# Substitutions in a nanobody against a Bacilli polyketide cyclase/dehydrase and lipid transport protein

Target sequence: MKFSFELKTDATLEQVWGLYEDVNKWFSWESDLEDISLESEFKTGTHGTMKLVGRPQVTFVLESVTTNKEFTNKTIIPSIGEIYFSHEISKIDDKTLVKHSVEFVPLNRKAISEDLGLVSQVFSSVPKSVFSLLEVANG

Starting nanobody, numbered sequentially: QVQLVETGGGLVQPGGSLRLSCTASGFTVSSYVMTWYRQAPGKQRELVAVIYPSGSYTNYTDSVRGRFTISRDNTKNMVYLQMNSLKPEDTAVYYCNVFGDGSWGQGTQVTVSS

In silico complex, binder last:
Amino acid sequence: MKFSFELKTDATLEQVWGLYEDVNKWFSWESDLEDISLESEFKTGTHGTMKLVGRPQVTFVLESVTTNKEFTNKTIIPSIGEIYFSHEISKIDDKTLVKHSVEFVPLNRKAISEDLGLVSQVFSSVPKSVFSLLEVANG
Amino acid sequence: QVQLVETGGGLVQPGGSLRLSCTASGFTVSSYVMTWYRQAPGKQRELVAVIYPSGSYTNYTDSVRGRFTISRDNTKNMVYLQMNSLKPEDTAVYYCNVFGDGSWGQGTQVTVSS
Repeated sequence: MKFSFELKTDATLEQVWGLYEDVNKWFSWESDLEDISLESEFKTGTHGTMKLVGRPQVTFVLESVTTNKEFTNKTIIPSIGEIYFSHEISKIDDKTLVKHSVEFVPLNRKAISEDLGLVSQVFSSVPKSVFSLLEVANG
Repeated sequence: QVQLVETGGGLVQPGGSLRLSCTASGFTVSSYVMTWYRQAPGKQRELVAVIYPSGSYTNYTDSVRGRFTISRDNTKNMVYLQMNSLKPEDTAVYYCNVFGDGSWGQGTQVTVSS
């Protein structure tokens, strides 16, 4: 089950990617972020930790990283399921399309209609973070 | 003003039971995914249980499955956690919250000790 939000910007792919690949810059556009760290470089397979306002510190893995194109981090909610946070950028005409997504994969069951409540609550800050990201990128 | 107030904590012997209550004011819980978290001294808060708006779906962290039961009464604007077969490792401050919300109440202390 997946929710997505997308906007176009005059910022370049490289300007947006620069805000993704340096996790210390995430504080400038991820409004509910209190702390973040990576165990190594910003690349596929790297583990990290983050602290969001009102939630326990969690670990994540960079499930995929493709420079100037996308990255996805995965958080496991023990006994509940997995949440994927996708960040995609692409060139559309002379602009950049930025698309952020949240996907919930329930543990050992199929998705049900009430999973929408959980996914929409996790997703609720995503549109604001995209607006903030583009504001910083155009800077 | 929007509040979630946890009550029902206390001191109990191993194998005992407690029922925690979460009272919401200033908003209605009926359309929200509601959660219980706990935080032991020196540890991070961890998810304990989740309940969906209709109460049709619940889930638990493995260490409490089969011992704890989350429930809700949307007409009373309340969420509950029934805790049975309590163990010393269940000792923590327990918090209720809306899943994904950044606001926390004071919590209620549960102490399991002989």

All structures and binding effects described here come from a prediction model, not from experiments.

## Gly100→Trp

Problem: Gly100 lies in CDR3 of a nanobody that the model cannot place reliably. What does tryptophan do here?

Solution: Predicted binding is far stronger, and this mutant becomes the best design so far. Trp100 packs against target Arg55, Ile83, Phe85 and Val122, and its backbone hydrogen-bonds to Arg55. The large ring probably anchors the loop in a hydrophobic patch.

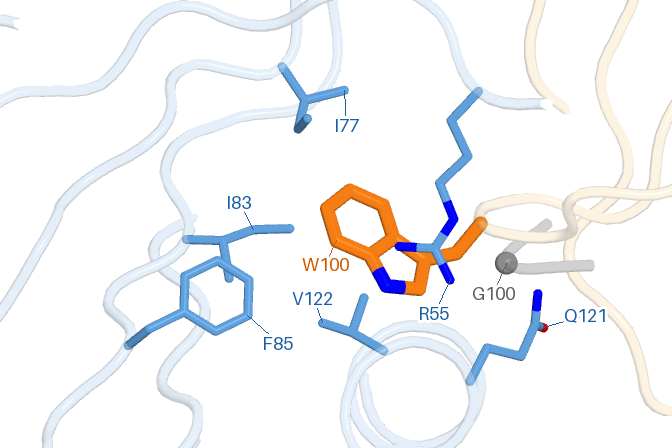
Gly100→Trp (old residue gray, new orange) with target Arg55, Ile83, Phe85 and Val122 (blue). Here and below, any dashes link polar atoms that lie close in one sampled model; only those that persist from model to model count as bonds in the text.

## Val98→Ser

Problem: Val98 in CDR3 only grazes target Gln121. How does serine compare?

Solution: The mutant is less likely to bind, by the model, so valine stays. Ser98 also grazes Gln121, but binder Ser54 and Phe99 lose backbone hydrogen bonds to the target. Valine may support the binding loops indirectly.

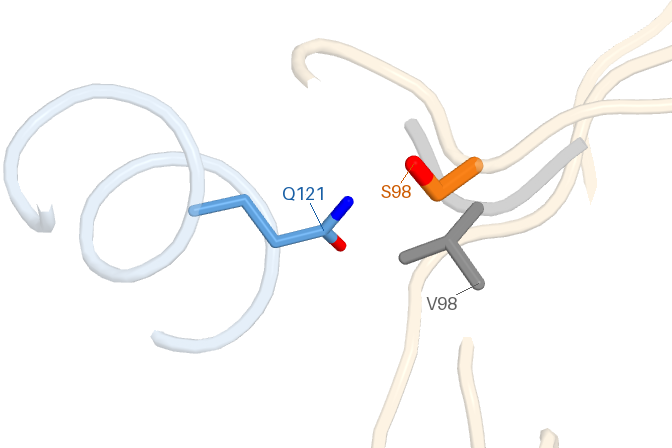
Val98→Ser beside target Gln121.

## Trp100→Asn

Problem: Trp100 rests against target Arg55, Ile83, Phe85 and Val122. What happens with asparagine?

Solution: Predicted binding weakens, and tryptophan is kept. Asn100 adds hydrogen bonds to target Arg55 and the Gln121 backbone but loses Ile83 and Phe85. Polar bonds apparently cannot replace that hydrophobic burial.

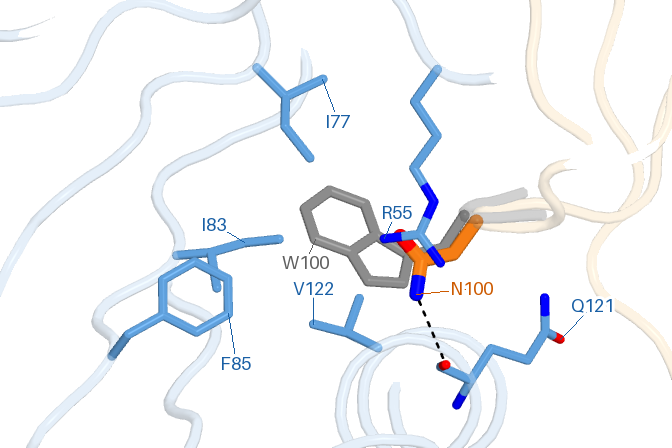
Trp100→Asn with target Arg55, Ile83, Phe85 and Gln121.

## Val33→Leu

Problem: Val33 in CDR1 contacts target Leu118 and Gln121. What does the longer leucine change?

Solution: The model finds binding less likely, so Val33 remains. Leu33 also reaches target Gly117, but binder Tyr52 loses contact with Leu118, suggesting crowding along this target helix.

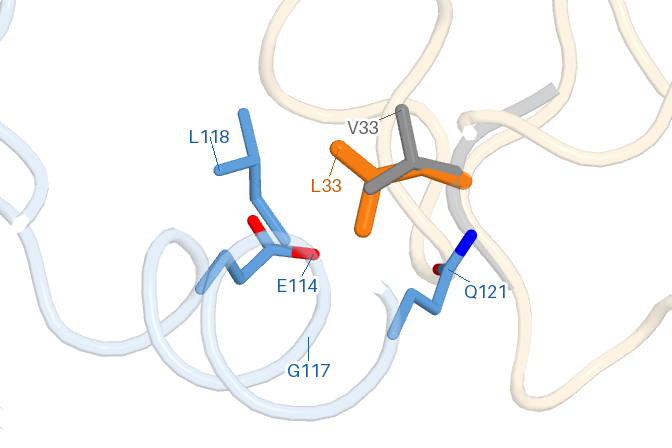
Val33→Leu near target Gly117, Leu118 and Gln121.

## Phe99→Met

Problem: Phe99 in CDR3 touches target Ile77, Leu118 and Val122, and its backbone hydrogen-bonds to Gln121. How does methionine fare?

Solution: Predicted binding is weaker, and phenylalanine stays. Met99 trades Val122 for target Ile80, while binder Val33 loses its hold on Leu118 and Gln121. A rigid nonpolar ring may seat both loops better than a flexible chain.

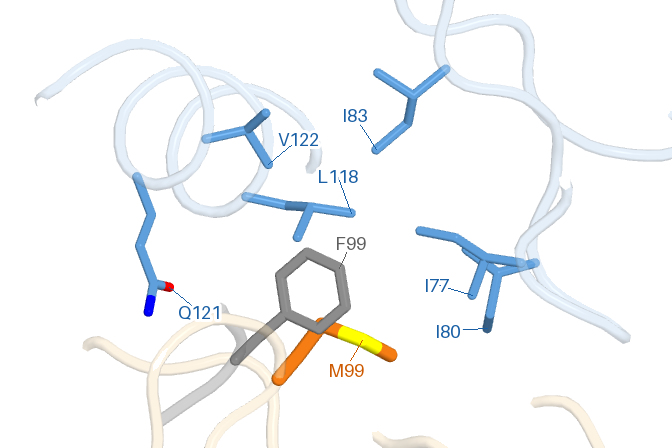
Phe99→Met with target Ile77, Ile80, Leu118 and Val122.

## Phe99→Tyr

Problem: Phe99 sits among target Ile77, Leu118 and Val122. What follows when tyrosine adds a hydroxyl?

Solution: This mutant is far less likely to bind, by the model, and is set aside. Tyr99 keeps the same partners, so contacts do not explain the drop. Burying a hydroxyl among nonpolar side chains may be costly.

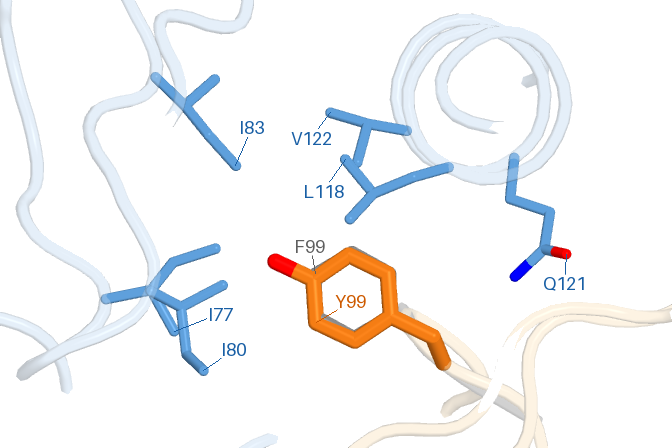
Phe99→Tyr among target Ile77, Leu118 and Val122.

## Tyr52→Asn

Problem: Tyr52 in CDR2 hydrogen-bonds to target Arg109 and Asp115 and lies against Ile112, Glu114, Asp115 and Leu118. What does asparagine do?

Solution: It weakens predicted binding, so tyrosine is retained. Asn52 merely brushes Glu114, and binder Ser54 loses its hydrogen bonds to that residue. Asparagine seems too short to span this surface.

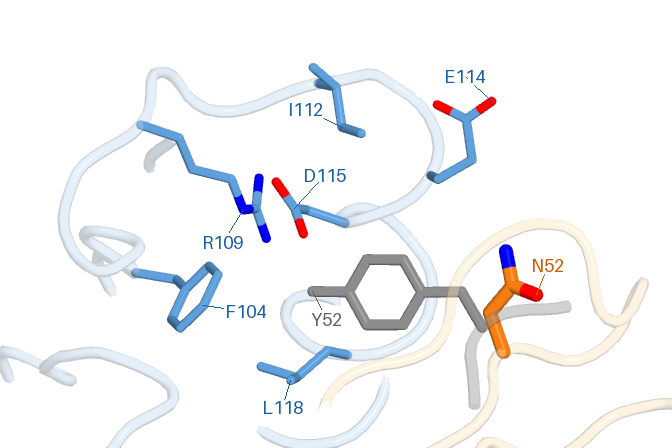
Tyr52→Asn with target Arg109, Glu114, Asp115 and Leu118.

## Tyr52→Lys

Problem: Tyr52's target partners include acidic Glu114 and Asp115 and basic Arg109. How does a positive lysine compare?

Solution: Predicted binding is far weaker, and Tyr52 stays. The model no longer settles on a placement, leaving no contacts to interpret. Like asparagine, lysine probably cannot reproduce tyrosine's combination of ring packing and hydrogen bonding.

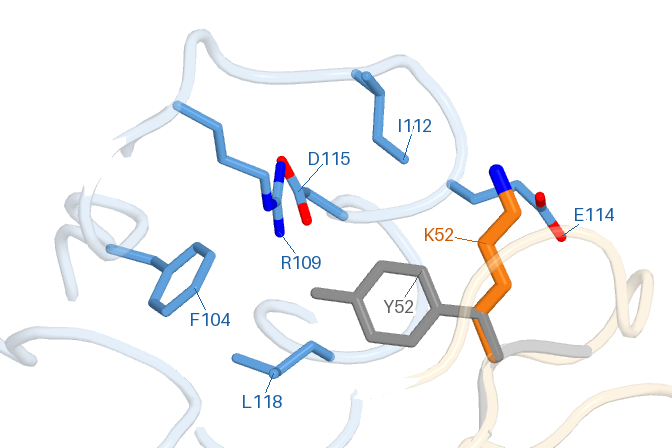
Tyr52→Lys laid onto the earlier design's pose, with target Arg109, Glu114 and Asp115.

## Trp100→Tyr

Problem: Trp100 spans target Arg55, Ile83, Phe85 and Val122. What happens with another aromatic residue, tyrosine?

Solution: Binding becomes less likely, by the model, so tryptophan remains. Tyr100 holds Arg55 and Val122 but, like asparagine, misses Ile83 and Phe85. Reaching these strand residues appears to require the larger indole ring.

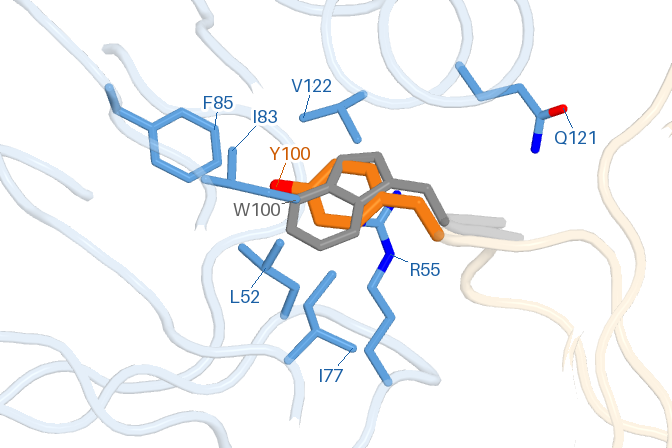
Trp100→Tyr with target Arg55, Ile83, Phe85 and Val122.

## Gly102→Ser

Problem: Gly102 in CDR3 lightly touches the target loop at Val53 and Gly54. What does serine change?

Solution: Predicted binding is stronger, and Ser102 joins Trp100 in the best design so far. Serine only skims Val53, Gly54 and Arg55, but binder framework residue Gln44 gains a hydrogen bond to the backbone of target Gln57. The benefit may be indirect, perhaps through a less flexible CDR3.

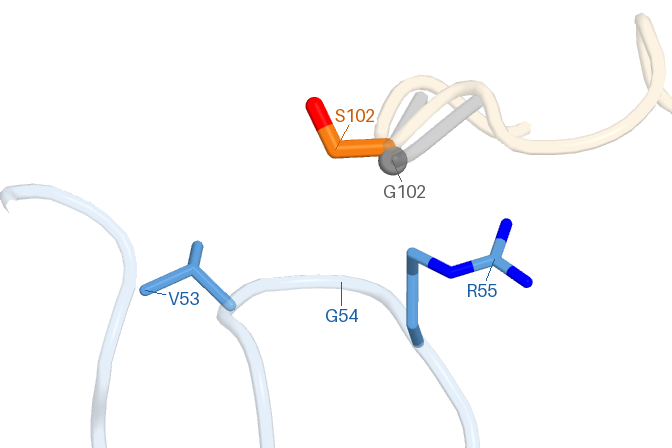
Gly102→Ser beside target Val53, Gly54 and Arg55.

## Tyr32→Arg

Problem: Tyr32 in CDR1 leans on target Gln121. How does arginine fare?

Solution: The model makes binding far less likely, and tyrosine is kept. Arg32 hardly reaches Gln121, binder Val33 loses packing against target Gly117 and Gln121, and binder Gln44 loses its hydrogen bond. The flat ring probably helps seat CDR1 on the helix.

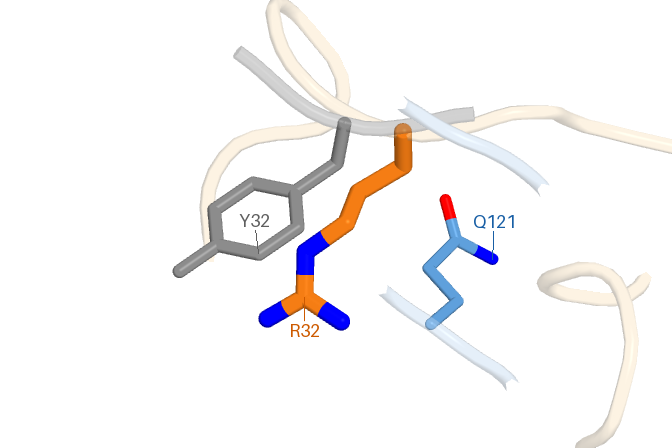
Tyr32→Arg next to target Gln121.

## Tyr57→Asp

Problem: Tyr57 in CDR2 hydrogen-bonds to target Arg109 and packs against it and Ile112. What does a negative aspartate do?

Solution: Predicted binding is much weaker, so Tyr57 stays. Asp57 retains Ile112 but loses Arg109 and sits near target Glu114, where like charges probably repel. Binder Tyr52 also loses contact with target Ile112 and Leu118.

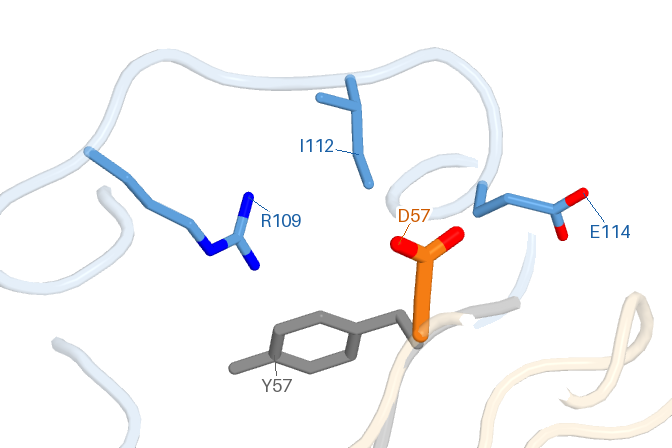
Tyr57→Asp with target Arg109, Ile112 and Glu114.

## Ser54→Asp

Problem: Ser54 in CDR2 hydrogen-bonds to target Glu114 through both backbone and side chain. How does aspartate compare?

Solution: By the model, this mutant is much less likely to bind, and serine remains. Asp54 makes no lasting target contact, and binder Ser56 also loses its bond to Glu114. Replacing a hydrogen-bond donor with a negative charge likely pushes the loop away.

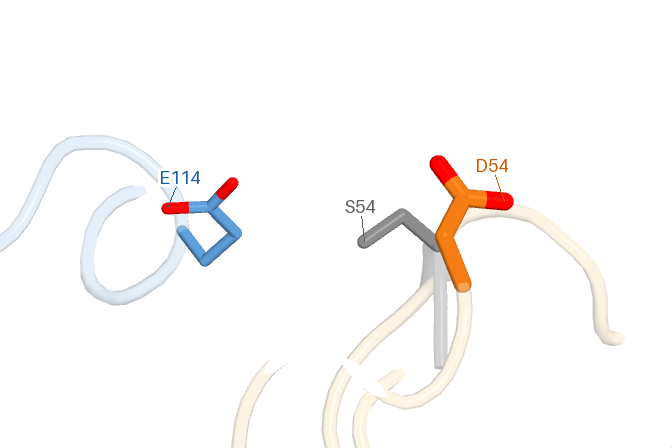
Ser54→Asp beside target Glu114.

## Phe99→Thr

Problem: In the best design so far, Phe99 contacts target Leu118 and Val122, with a backbone bond to Gln121. What happens with threonine?

Solution: Predicted binding weakens sharply, so phenylalanine is kept. Thr99 loses Val122, and binder Val33 lets go of target Gly117 and Gln121. Together with methionine and tyrosine, this suggests that the site favors a large, rigid, wholly nonpolar side chain.

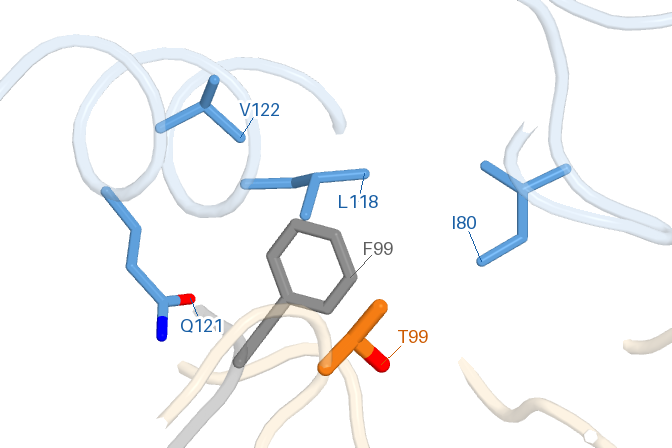
Phe99→Thr with target Leu118, Gln121 and Val122.

## Tyr57→Asn

Problem: Tyr57 engages target Arg109 and Ile112. How does uncharged asparagine fare?

Solution: The mutant is less likely to bind, by the model, and is dropped. Asn57 only grazes these residues and target Glu114, to which binder Ser56 loses its bond. Losing the ring probably hurts both mutants at this position, with aspartate's charge adding a further penalty.

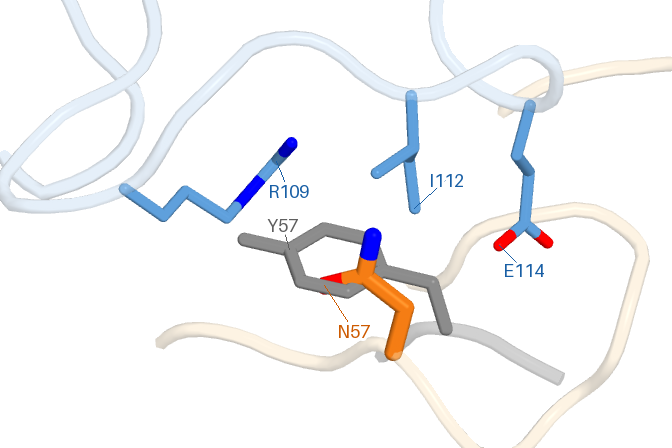
Tyr57→Asn near target Arg109, Ile112 and Glu114.

## Trp100→Asn alongside Ser102

Problem: With Ser102 in the binder, Trp100 contacts target Ile83, Phe85 and Val122. What does asparagine do in this setting?

Solution: Predicted binding is again weaker, and tryptophan stays. Asn100 keeps Val122 and hydrogen-bonds to the backbone of target Gln121 but gives up Ile83 and Phe85. Lost hydrophobic packing is again the likely cause.

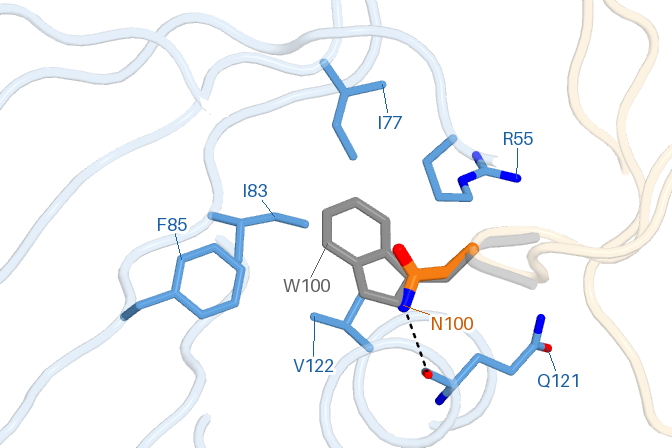
Trp100→Asn with target Ile83, Phe85, Gln121 and Val122.

## Gly100→Trp with Gly102→Ser

The best design overall carries these two substitutions, and its predicted binding is far stronger than that of the starting nanobody.

Final sequence: QVQLVETGGGLVQPGGSLRLSCTASGFTVSSYVMTWYRQAPGKQRELVAVIYPSGSYTNYTDSVRGRFTISRDNTKNMVYLQMNSLKPEDTAVYYCNVFWDSSWGQGTQVTVSS

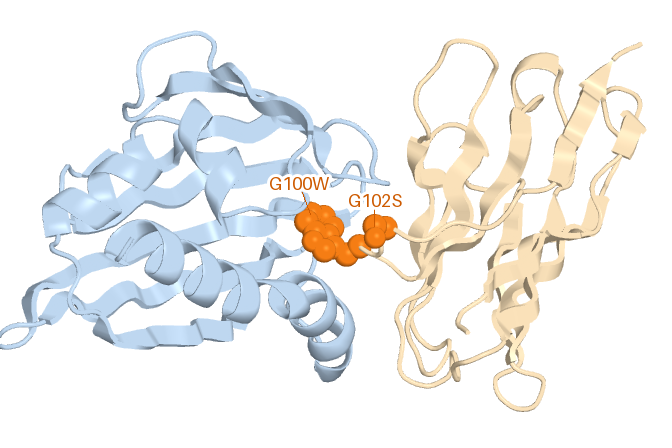
The final complex, with the target pale blue, the binder pale orange, and the Trp100 and Ser102 side chains as orange spheres.

The predictions favor a hydrophobic anchor in CDR3, with Trp100 reaching target Ile83, Phe85 and Val122, and Phe99 covering Leu118 and Val122. In CDR1, they favor aromatic Tyr32 and compact Val33 against the target helix around Gln121. In CDR2, Tyr52 and Tyr57 supply rings and hydrogen bonds around target Arg109 and Ile112, while the small donors Ser54 and Ser56 hold target Glu114. Binder Val98 and Ser102 are preferred despite making little direct contact.

The model disfavors negative charge near target Glu114, replacing the aromatic rings with smaller or charged side chains, a hydroxyl at binder position 99, and extra bulk at binder position 33.